An arginine sits on a strand of our target, with a tyrosine and a phenylalanine just along the chain and a helix nearby that offers a glutamate among leucines. The target is an ATP-grasp fold amidoligase family protein from Segatella copri, and the binder facing that arginine is an antibody Fv. Every structure and every effect on binding that we discuss is predicted by computation, and none is measured.

Here is the target sequence: MAENDLRDYKFFCFDGVPTYCQVISDRNTDEKIDFFDMQWEHLVGLVGLNDNVQNSEQDIPCPDSFLEMKLLAAKLANKLPFSRIDFYEINHRPYFGEITFFPADAFGSFRPMDWNDRMGDMITLNV

And here is the starting design: VH: QVQLQQSGPGLVKPSQTLSLTCAISGDSASILDATWNWIRQSPSRGLEWLGRISYSFTWRNDYALSVKSRITINPDTSKNQFSLQLNSVTPEDTAVYYCAREPLINGGRFEIWGQGTLVTVSS VL: DIQMTQSPSSLSASVGDRVTITCRASQTVKFVLAWYQQKPGKAPKLLIYAANNLESGVPSRFSGSGSGTDFTLTISSLQPEDFATYYCQQDFDGSTFGQGTKVEIK

Co-folded model of the target and the binder:
């Protein structure tokens, strides 16, 4: 009946360290955005990308491959000041999708608004 | 080059356990660096994926629903091998059995296959 | 299980012909689709993965296309070594193979 959408798992990495995981759900119908820390604790109310997007109404389980995703994200981040490493989970395993290196391409308008400063403050420029 | 060499008996009686081994050899050919699969092929069923194992802090397995109650895939890291055990076999389990290597990252494909082992289940 | 149906089951073609083989999934497999070639007495050989990526060492006359439920393998100019059976395989949910397409010399 309804198609099963793949969740996007987007790892925000600062100085090569995975710090937050953005999850995008229900992209084709009623897109939801949730953020989790590296212990899979939900950052309730945090959303980005789009002013009209809400958190998922359902609990989002930790992906079976979460530990693998973290390890891969750290390796791919390669100690850059910022990178975002995107995965799908297919058959309980990570499937690497995309790397984003520039904060402007990875960040939208976060809500609550103070997160725009919190995220930005984690970026260290060594030039 | 990674090579897969299969071994095990070609004849098994009904209700017994089918056991096969796949040895991994070659440059950079660690059992820890990939996902390892068993696939079988018969005229009646065609190609049929049976299951896989991979290592991520612990060994994980994923078994096809059709055989999940009867199948076990085990690693042997000291010998760089992995095995298939299929319990309570019937003539429907007669097939050529293949082991296969799947990339650990962005998998979903079987890039290197063993030579195949014909296993006949017959009284 | 996701069922994979190939068309045609067999075909006859001449060297130099353009050959297309289709694979249809009973539900979406997104992009997680591979194609294999198998000759008698041999294990399958990977040709295409993730719908359209050519495996290393595979001739460029092979190409794949499609997404979701409908996929195509194309051989742009059939060579004598291409007479074989071809299989699609999904790995989106479990793993399932098509029943095969036999390509014979005319």
């Amino acid at each position: 009946m309804a198609e099963n959408d793949l969740r996007d798992y987007k790892f925000f990495c600062f100085d090569g360290v995975p710090t937050y995981c953005q999850v995008i759900s229900d992209r084709n119908t009623d897109e939801k955005i949730d953020f989790f820390d590296m212990q899979w604790e939900h950052l309730v109310g945090l959303v980005g990308l789009n002013d009209n997007v809400q958190n998922s109404e359902q609990d989002i389980p930790c992906p079976d491959s979460f530990l693998e995703m973290k390890l891969l994200a750290a390796k791919l981040a390669n100690k850059l000041p910022f990178s975002r490493i995107d995965f799908y989970e297919i058959n309980h395993r990570p499937y690497f999708g995309e790397i984003t290196f520039f904060p402007a391409d990875a960040f939208g308008s976060f809500r609550p608004m103070d997160w725009n400063d919190r995220m930005g403050d984690m970026i260290t420029l060594n030039v | 080059q990674v090579q897969l060499q299969q071994s095990g008996p070609g004849l098994v009686k009904p209700s017994q356990t089918l056991s096969l081994t796949c040895a991994i050899s070659g440059d950079s050919a660690s059992i820890l660096d990939a996902t390892w699969n068993w696939i079988r092929q018969s005229p009646s069923r065609g190609l049929e994926w049976l299951g896989r194992i991979s290592y991520s802090f612990t060994w994980r397995n994923d078994y096809a629903l059709s055989v999940k109650s009867r199948i076990t895939i085990n690693p042997d890291t000291s010998k760089n091998q992995f095995s298939l055990q299929l319990n309570s076999v019937t003539p429907e389990d007669t097939a050529v059995y293949y082991c296969a290597r799947e990339p650990l990252i962005n998998g979903g494909r079987f890039e290197i296959w063993g030579q195949g082992t014909l296993v006949t289940v017959s009284s | 299980d996701i069922q994979m149906t190939q068309s045609p089951s067999s075909l006859s073609a001449s060297v130099g012909d353009r050959v297309t083989i289709t694979c249809r999934a009973s539900q979406t497999v997104k992009f997680v689709l591979a194609w294999y070639q198998q000759k008698p007495g041999k294990a399958p050989k990977l040709l295409i993965y993730a719908a359209n990526n050519l495996e290393s060492g595979v001739p460029s006359r092979f190409s794949g296309s499609g997404s979701g439920t409908d996929f195509t393998l194309t051989i742009s100019s059939l060579q004598p070594e291409d007479f074989a059976t071809y299989y699609c395989q999904q790995d989106f949910d479990g793993s399932t193979f098509g029943q095969g397409t036999k390509v014979e010399i005319k």

I mark binder residues HC for the heavy chain and LC for the light chain, and residues with neither mark belong to the target. Numbering runs sequentially along each chain, without an antibody numbering scheme.

Our arginine is R93. In the starting model it forms salt bridges with HC E102 and LC D91, while HC R52 lies against it despite their shared charge. HC N106 rests on Y95 and F96, and HC S56, HC F57 and HC I105 meet the helix. The light chain covers L6, I90 and N91. Each mutant is made from the running best and compared with it, beginning with this design.

Once LC V32F and LC G94Q are introduced, the predicted interaction with the target weakens sharply. Beforehand, LC V32 in CDR-L1 sits against I90, and LC G94 in CDR-L3 makes a backbone hydrogen bond to N91. The mutant cannot be placed on the target reliably, so we have no new contacts to read. Both changes add bulk, which suggests crowding, but we cannot say which is responsible. Neither is kept.

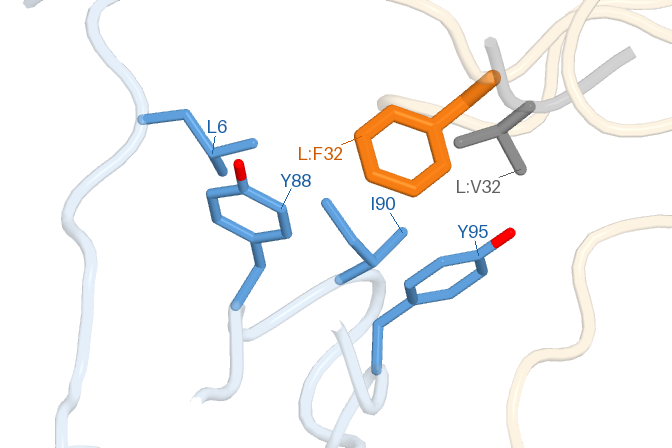
LC V32F is shown near target L6, Y88, I90 and Y95, with the old side chain gray, the new one orange and the target residues blue. Dashes in these pictures mark polar contacts in a single prediction; the description keeps to bonds found in a majority of the models.

After HC T35D and HC E102D, the computed affinity is much lower. HC T35 in CDR-H1 only grazes R93, whereas HC E102 in CDR-H3 forms a salt bridge with it. More acid around an arginine sounds attractive, yet no dependable bound structure emerges. Aspartate is a methylene shorter than glutamate and may fall short of R93, or the added charge may be costly to bury. We stay with the starting design.

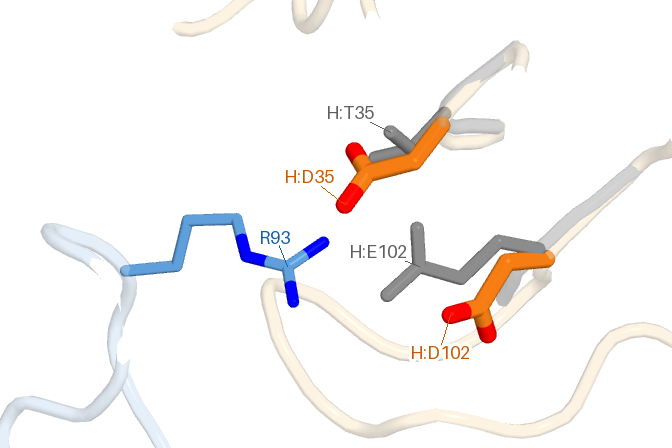
HC T35D and HC E102D are shown beside target R93, with the mutant laid onto the earlier design's pose.

Computed against the running best, HC N106L is strongly negative for binding. This CDR-H3 asparagine lies against Y95 and F96 and hydrogen bonds to the backbone of F96. Leucine is similar in size and might seem a good partner for aromatic rings, but its side chain cannot make a hydrogen bond. The mutant's placement is uncertain, so I can only infer that the amide helps anchor the loop. The asparagine stays.

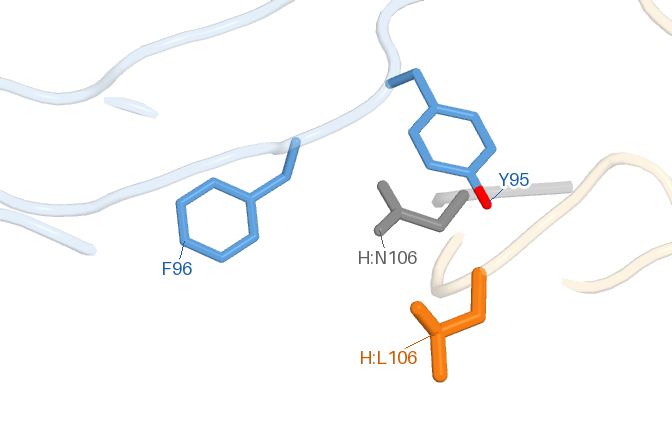
HC N106L is shown with target Y95 and F96, with the mutant superimposed on the earlier design's pose.

Once LC A50V is introduced, the modelled interaction weakens greatly. LC A50, in CDR-L2, just brushes Y95, and with valine there the model finds no convincing way to dock. A light contact does not always mean spare room. The branched side chain may crowd Y95 or the neighbouring binder loops, though the contacts do not establish that. We drop the change.

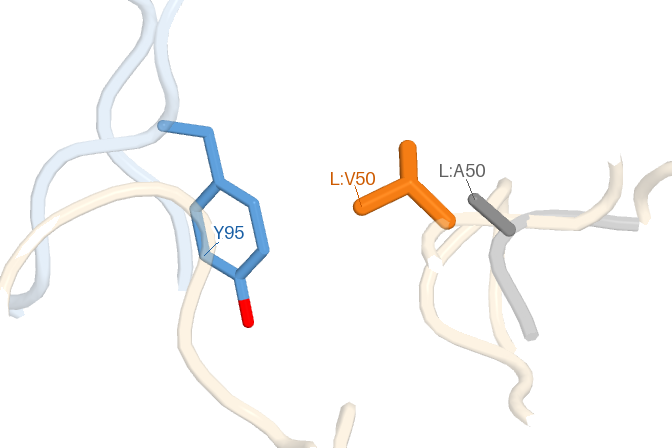
LC A50V is shown next to target Y95.

After HC F57Y, the predicted affinity is about the same. Either ring at this CDR-H2 position rests on L67 and L71 of the target. Elsewhere, HC G108 gains a backbone hydrogen bond to Y95, while LC F31 loses its packing against that tyrosine. The ring appears to do the work on these leucines, with the hydroxyl adding little, and we keep the phenylalanine.

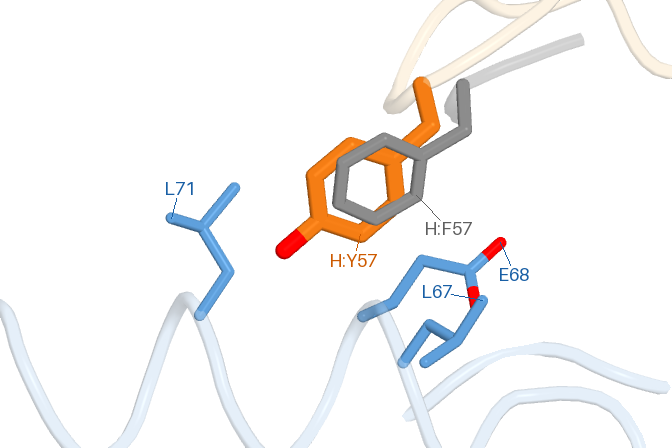
HC F57Y is shown with target L67, E68 and L71.

Set against the running best, LC K30E computes as positive for binding. This CDR-L1 residue lies against L6 in the target's N-terminal loop both before and after, and the only contact gained is a distant one, between HC F57 and E68. The glutamate even sits close to the like charge of D5, so the contacts do not readily explain the gain. The mutant with LC K30E becomes the running best.

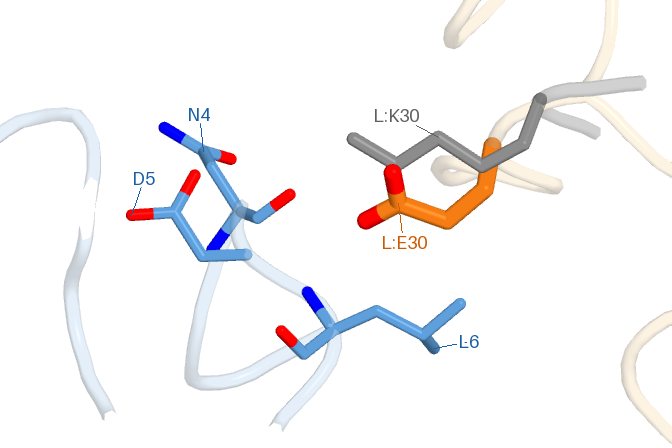
LC K30E is shown beside target N4, D5 and L6.

Once LC D91S is introduced, the interaction is predicted to weaken severely. In the running best, this CDR-L3 aspartate makes a backbone hydrogen bond to the target's N91 and a salt bridge with R93. Serine is shorter and uncharged, and the mutant has no trustworthy bound arrangement. Losing an acid beside R93 is a plausible cause, and the change is discarded.

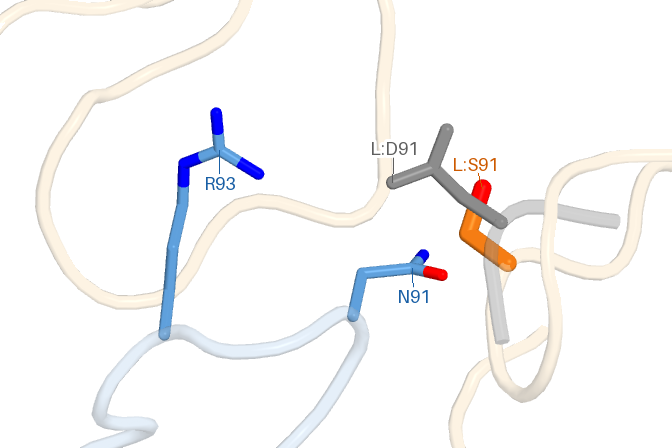
LC D91S is shown with target N91 and R93.

After HC G107S and LC D91H, the expected affinity is far lower. HC G107 in CDR-H3 has only a glancing contact with Y95, and histidine replaces the light-chain aspartate that engages N91 and R93. Again the complex is too uncertain to inspect. The result fits a preference for that aspartate, but replacing a loop glycine could also restrict the backbone, so we cannot divide the blame. Neither change goes forward.

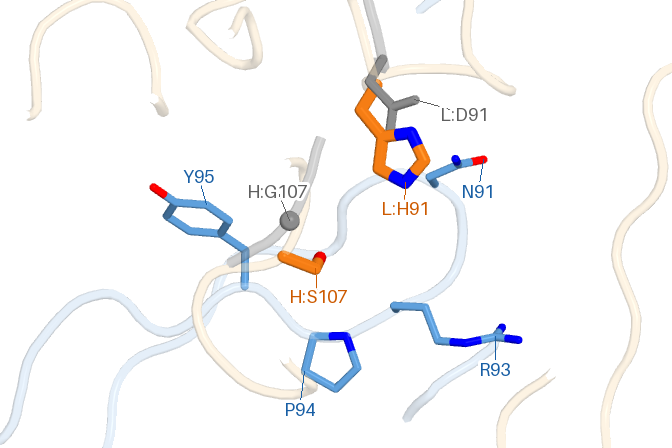
LC D91H and HC G107S are shown among target N91, R93, P94 and Y95.

Computed against the running best, LC D91S together with LC D93G is negative for binding. LC S91 keeps the backbone hydrogen bond to N91 but loses the salt bridge to R93. HC E102 loses its bridge as well, although HC S54 picks up a hydrogen bond to the arginine, probably a poor exchange. LC position 93, also in CDR-L3, hardly reaches N91 as either aspartate or glycine. The setback is smaller than with LC D91S alone, so the glycine seems to soften it, perhaps by letting the loop adjust. The running best stands.

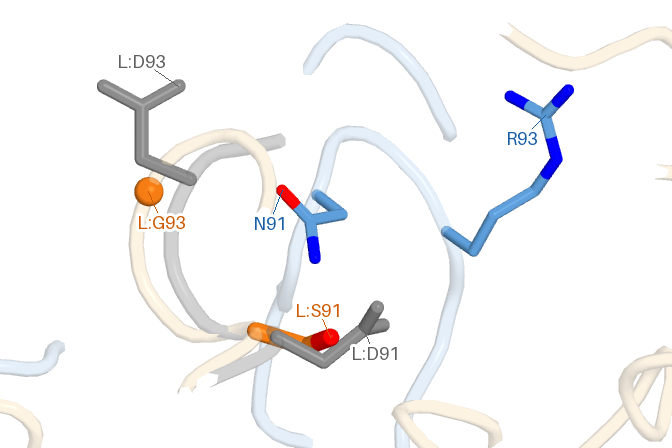
LC D91S and LC D93G are shown near target N91 and R93.

Once HC S56R is introduced, the predicted interaction strengthens. In the running best, this CDR-H2 serine touches E68 on the helix and hydrogen bonds to it. Arginine makes a salt bridge with E68 instead, and its long side chain lies against both E68 and R93. Pairing with the glutamate presumably outweighs any cost of bringing another positive charge toward R93. We carry HC S56R forward alongside LC K30E.

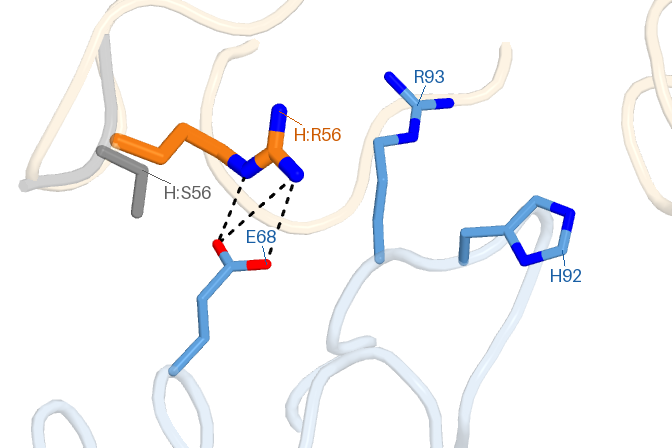
HC S56R is shown with target E68, H92 and R93.

After HC N106I and LC E30R, the modelled affinity is much lower. Isoleucine only skims Y95 and F96, and the asparagine's hydrogen bond to the F96 backbone is gone. LC R30 still rests on L6 and removes the like-charge pairing with D5, and HC G108 gains a backbone hydrogen bond to Y95, but these do not compensate. The earlier leucine mutant makes me suspect the loss of HC N106, although giving up the favourable LC E30 may cost something too. Both changes are set aside.

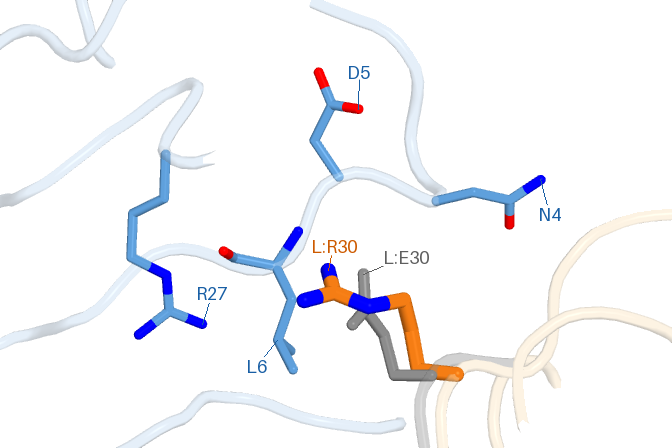
LC E30R is shown with target N4, D5, L6 and R27.

Compared with the running best, HC I105Y with HC G108F is computed to be positive for binding. Going in, these CDR-H3 positions make little contact, with HC I105 just reaching F96 and HC G108 just reaching R93. Now HC Y105 lies against E68, L72, P94 and F96 and hydrogen bonds to E68, while HC F108 covers I90, N91, R93 and Y95. The rings probably fill underused surface across the helix and strands, though we cannot credit either separately.

Around them, HC F57 reaches K75, LC E30 hydrogen bonds to the backbone of D5, and LC F31 trades Y88 for N4. Notice that LC D91 loses its salt bridge with R93, so that bridge is evidently dispensable in this setting. Both changes join the running best.

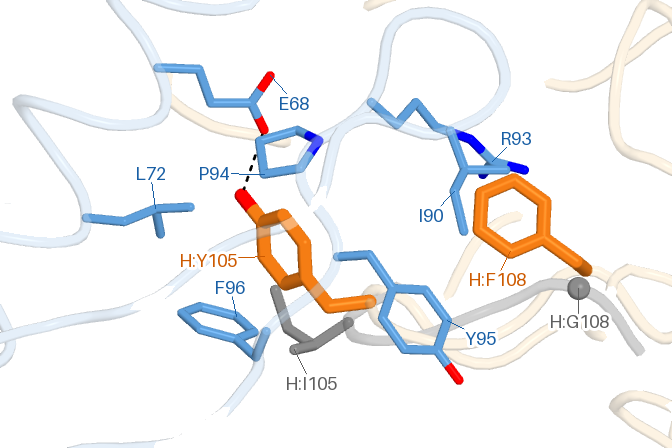
HC I105Y and HC G108F are shown with target E68, L72, I90, R93, P94, Y95 and F96.

Once LC G94S is introduced, the predicted interaction persists essentially unaltered. The glycine's backbone hydrogen bond to N91 gives way to a faint contact from serine. That bond seems to matter little here, and this spot in CDR-L3 tolerates a small side chain. With nothing gained, we keep the glycine.

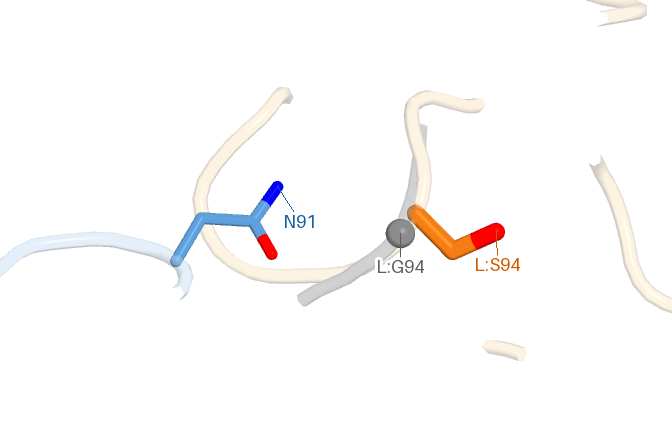
LC G94S is shown beside target N91.

After HC F57D and LC F92Y, the computed affinity is lower. HC F57 spreads over E68, L71, L72 and K75, whereas aspartate gives up that packing and puts a negative charge near E68. The salt bridge from HC R60 to E68 disappears, HC Y105 loses its hydrogen bond to E68 and its contact with P94, and the charge of HC R56 comes close to that of R93. In CDR-L3, LC Y92 keeps the contact with L6 and adds a backbone-to-backbone hydrogen bond with N91, while LC F31 in the neighbouring loop regains Y88. The contacts point to the aspartate as the likelier cause, although it is not tested alone. Neither change is kept.

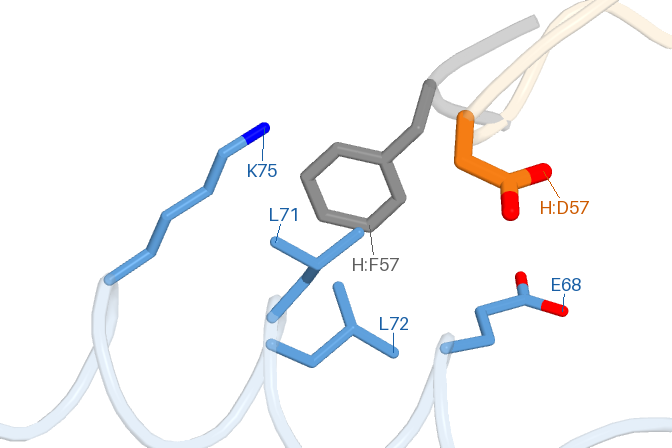
HC F57D is shown against target E68, L71, L72 and K75.

The best design overall therefore carries LC K30E, HC S56R, HC I105Y and HC G108F. It is predicted to bind far better than the starting design, and its interface is modelled with confidence.

Here is its sequence: VH: QVQLQQSGPGLVKPSQTLSLTCAISGDSASILDATWNWIRQSPSRGLEWLGRISYRFTWRNDYALSVKSRITINPDTSKNQFSLQLNSVTPEDTAVYYCAREPLYNGFRFEIWGQGTLVTVSS VL: DIQMTQSPSSLSASVGDRVTITCRASQTVEFVLAWYQQKPGKAPKLLIYAANNLESGVPSRFSGSGSGTDFTLTISSLQPEDFATYYCQQDFDGSTFGQGTKVEIK

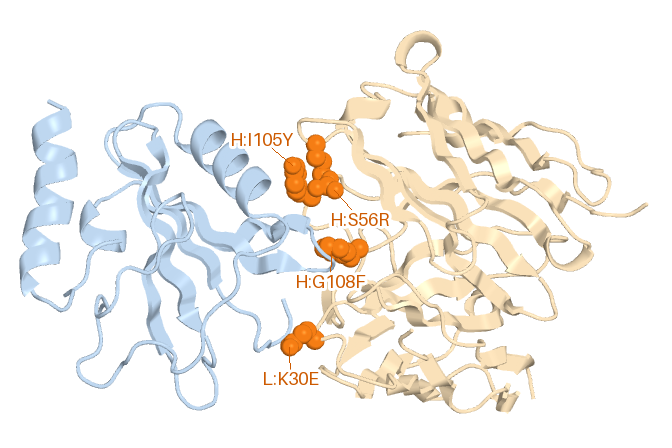
The whole final complex is shown with the target pale blue, the binder pale orange and the side chains that differ from the start as orange spheres.

So what does this target want from a binder? On the helix, the predictions favor positive charge around E68, supplied by HC R56 and HC R60, and an aromatic ring at HC 57 over the leucines, where phenylalanine and tyrosine fare alike. Across the helix and strands, they favor the aromatic pair HC Y105 and HC F108, an asparagine at HC 106 to meet the F96 backbone, and a glutamate at HC 102 to pair with R93. In the light chain, they favor aspartate at LC 91 beside the target's N91 and glutamate at LC 30, with the hydrophobic LC F31, LC V32 and LC F92 covering L6 and I90.

The predictions argue against aliphatic replacements for HC N106, against giving up LC D91, and against valine at LC 50. On the weaker evidence of paired changes, they also discourage an acid at HC 57, aspartates at HC 35 and HC 102 together, and added bulk at LC 32 and LC 94 together. What they favor overall is broad aromatic coverage around R93 and a charged partner for E68, with the binder's polar anchors on N91 and the F96 backbone left in place.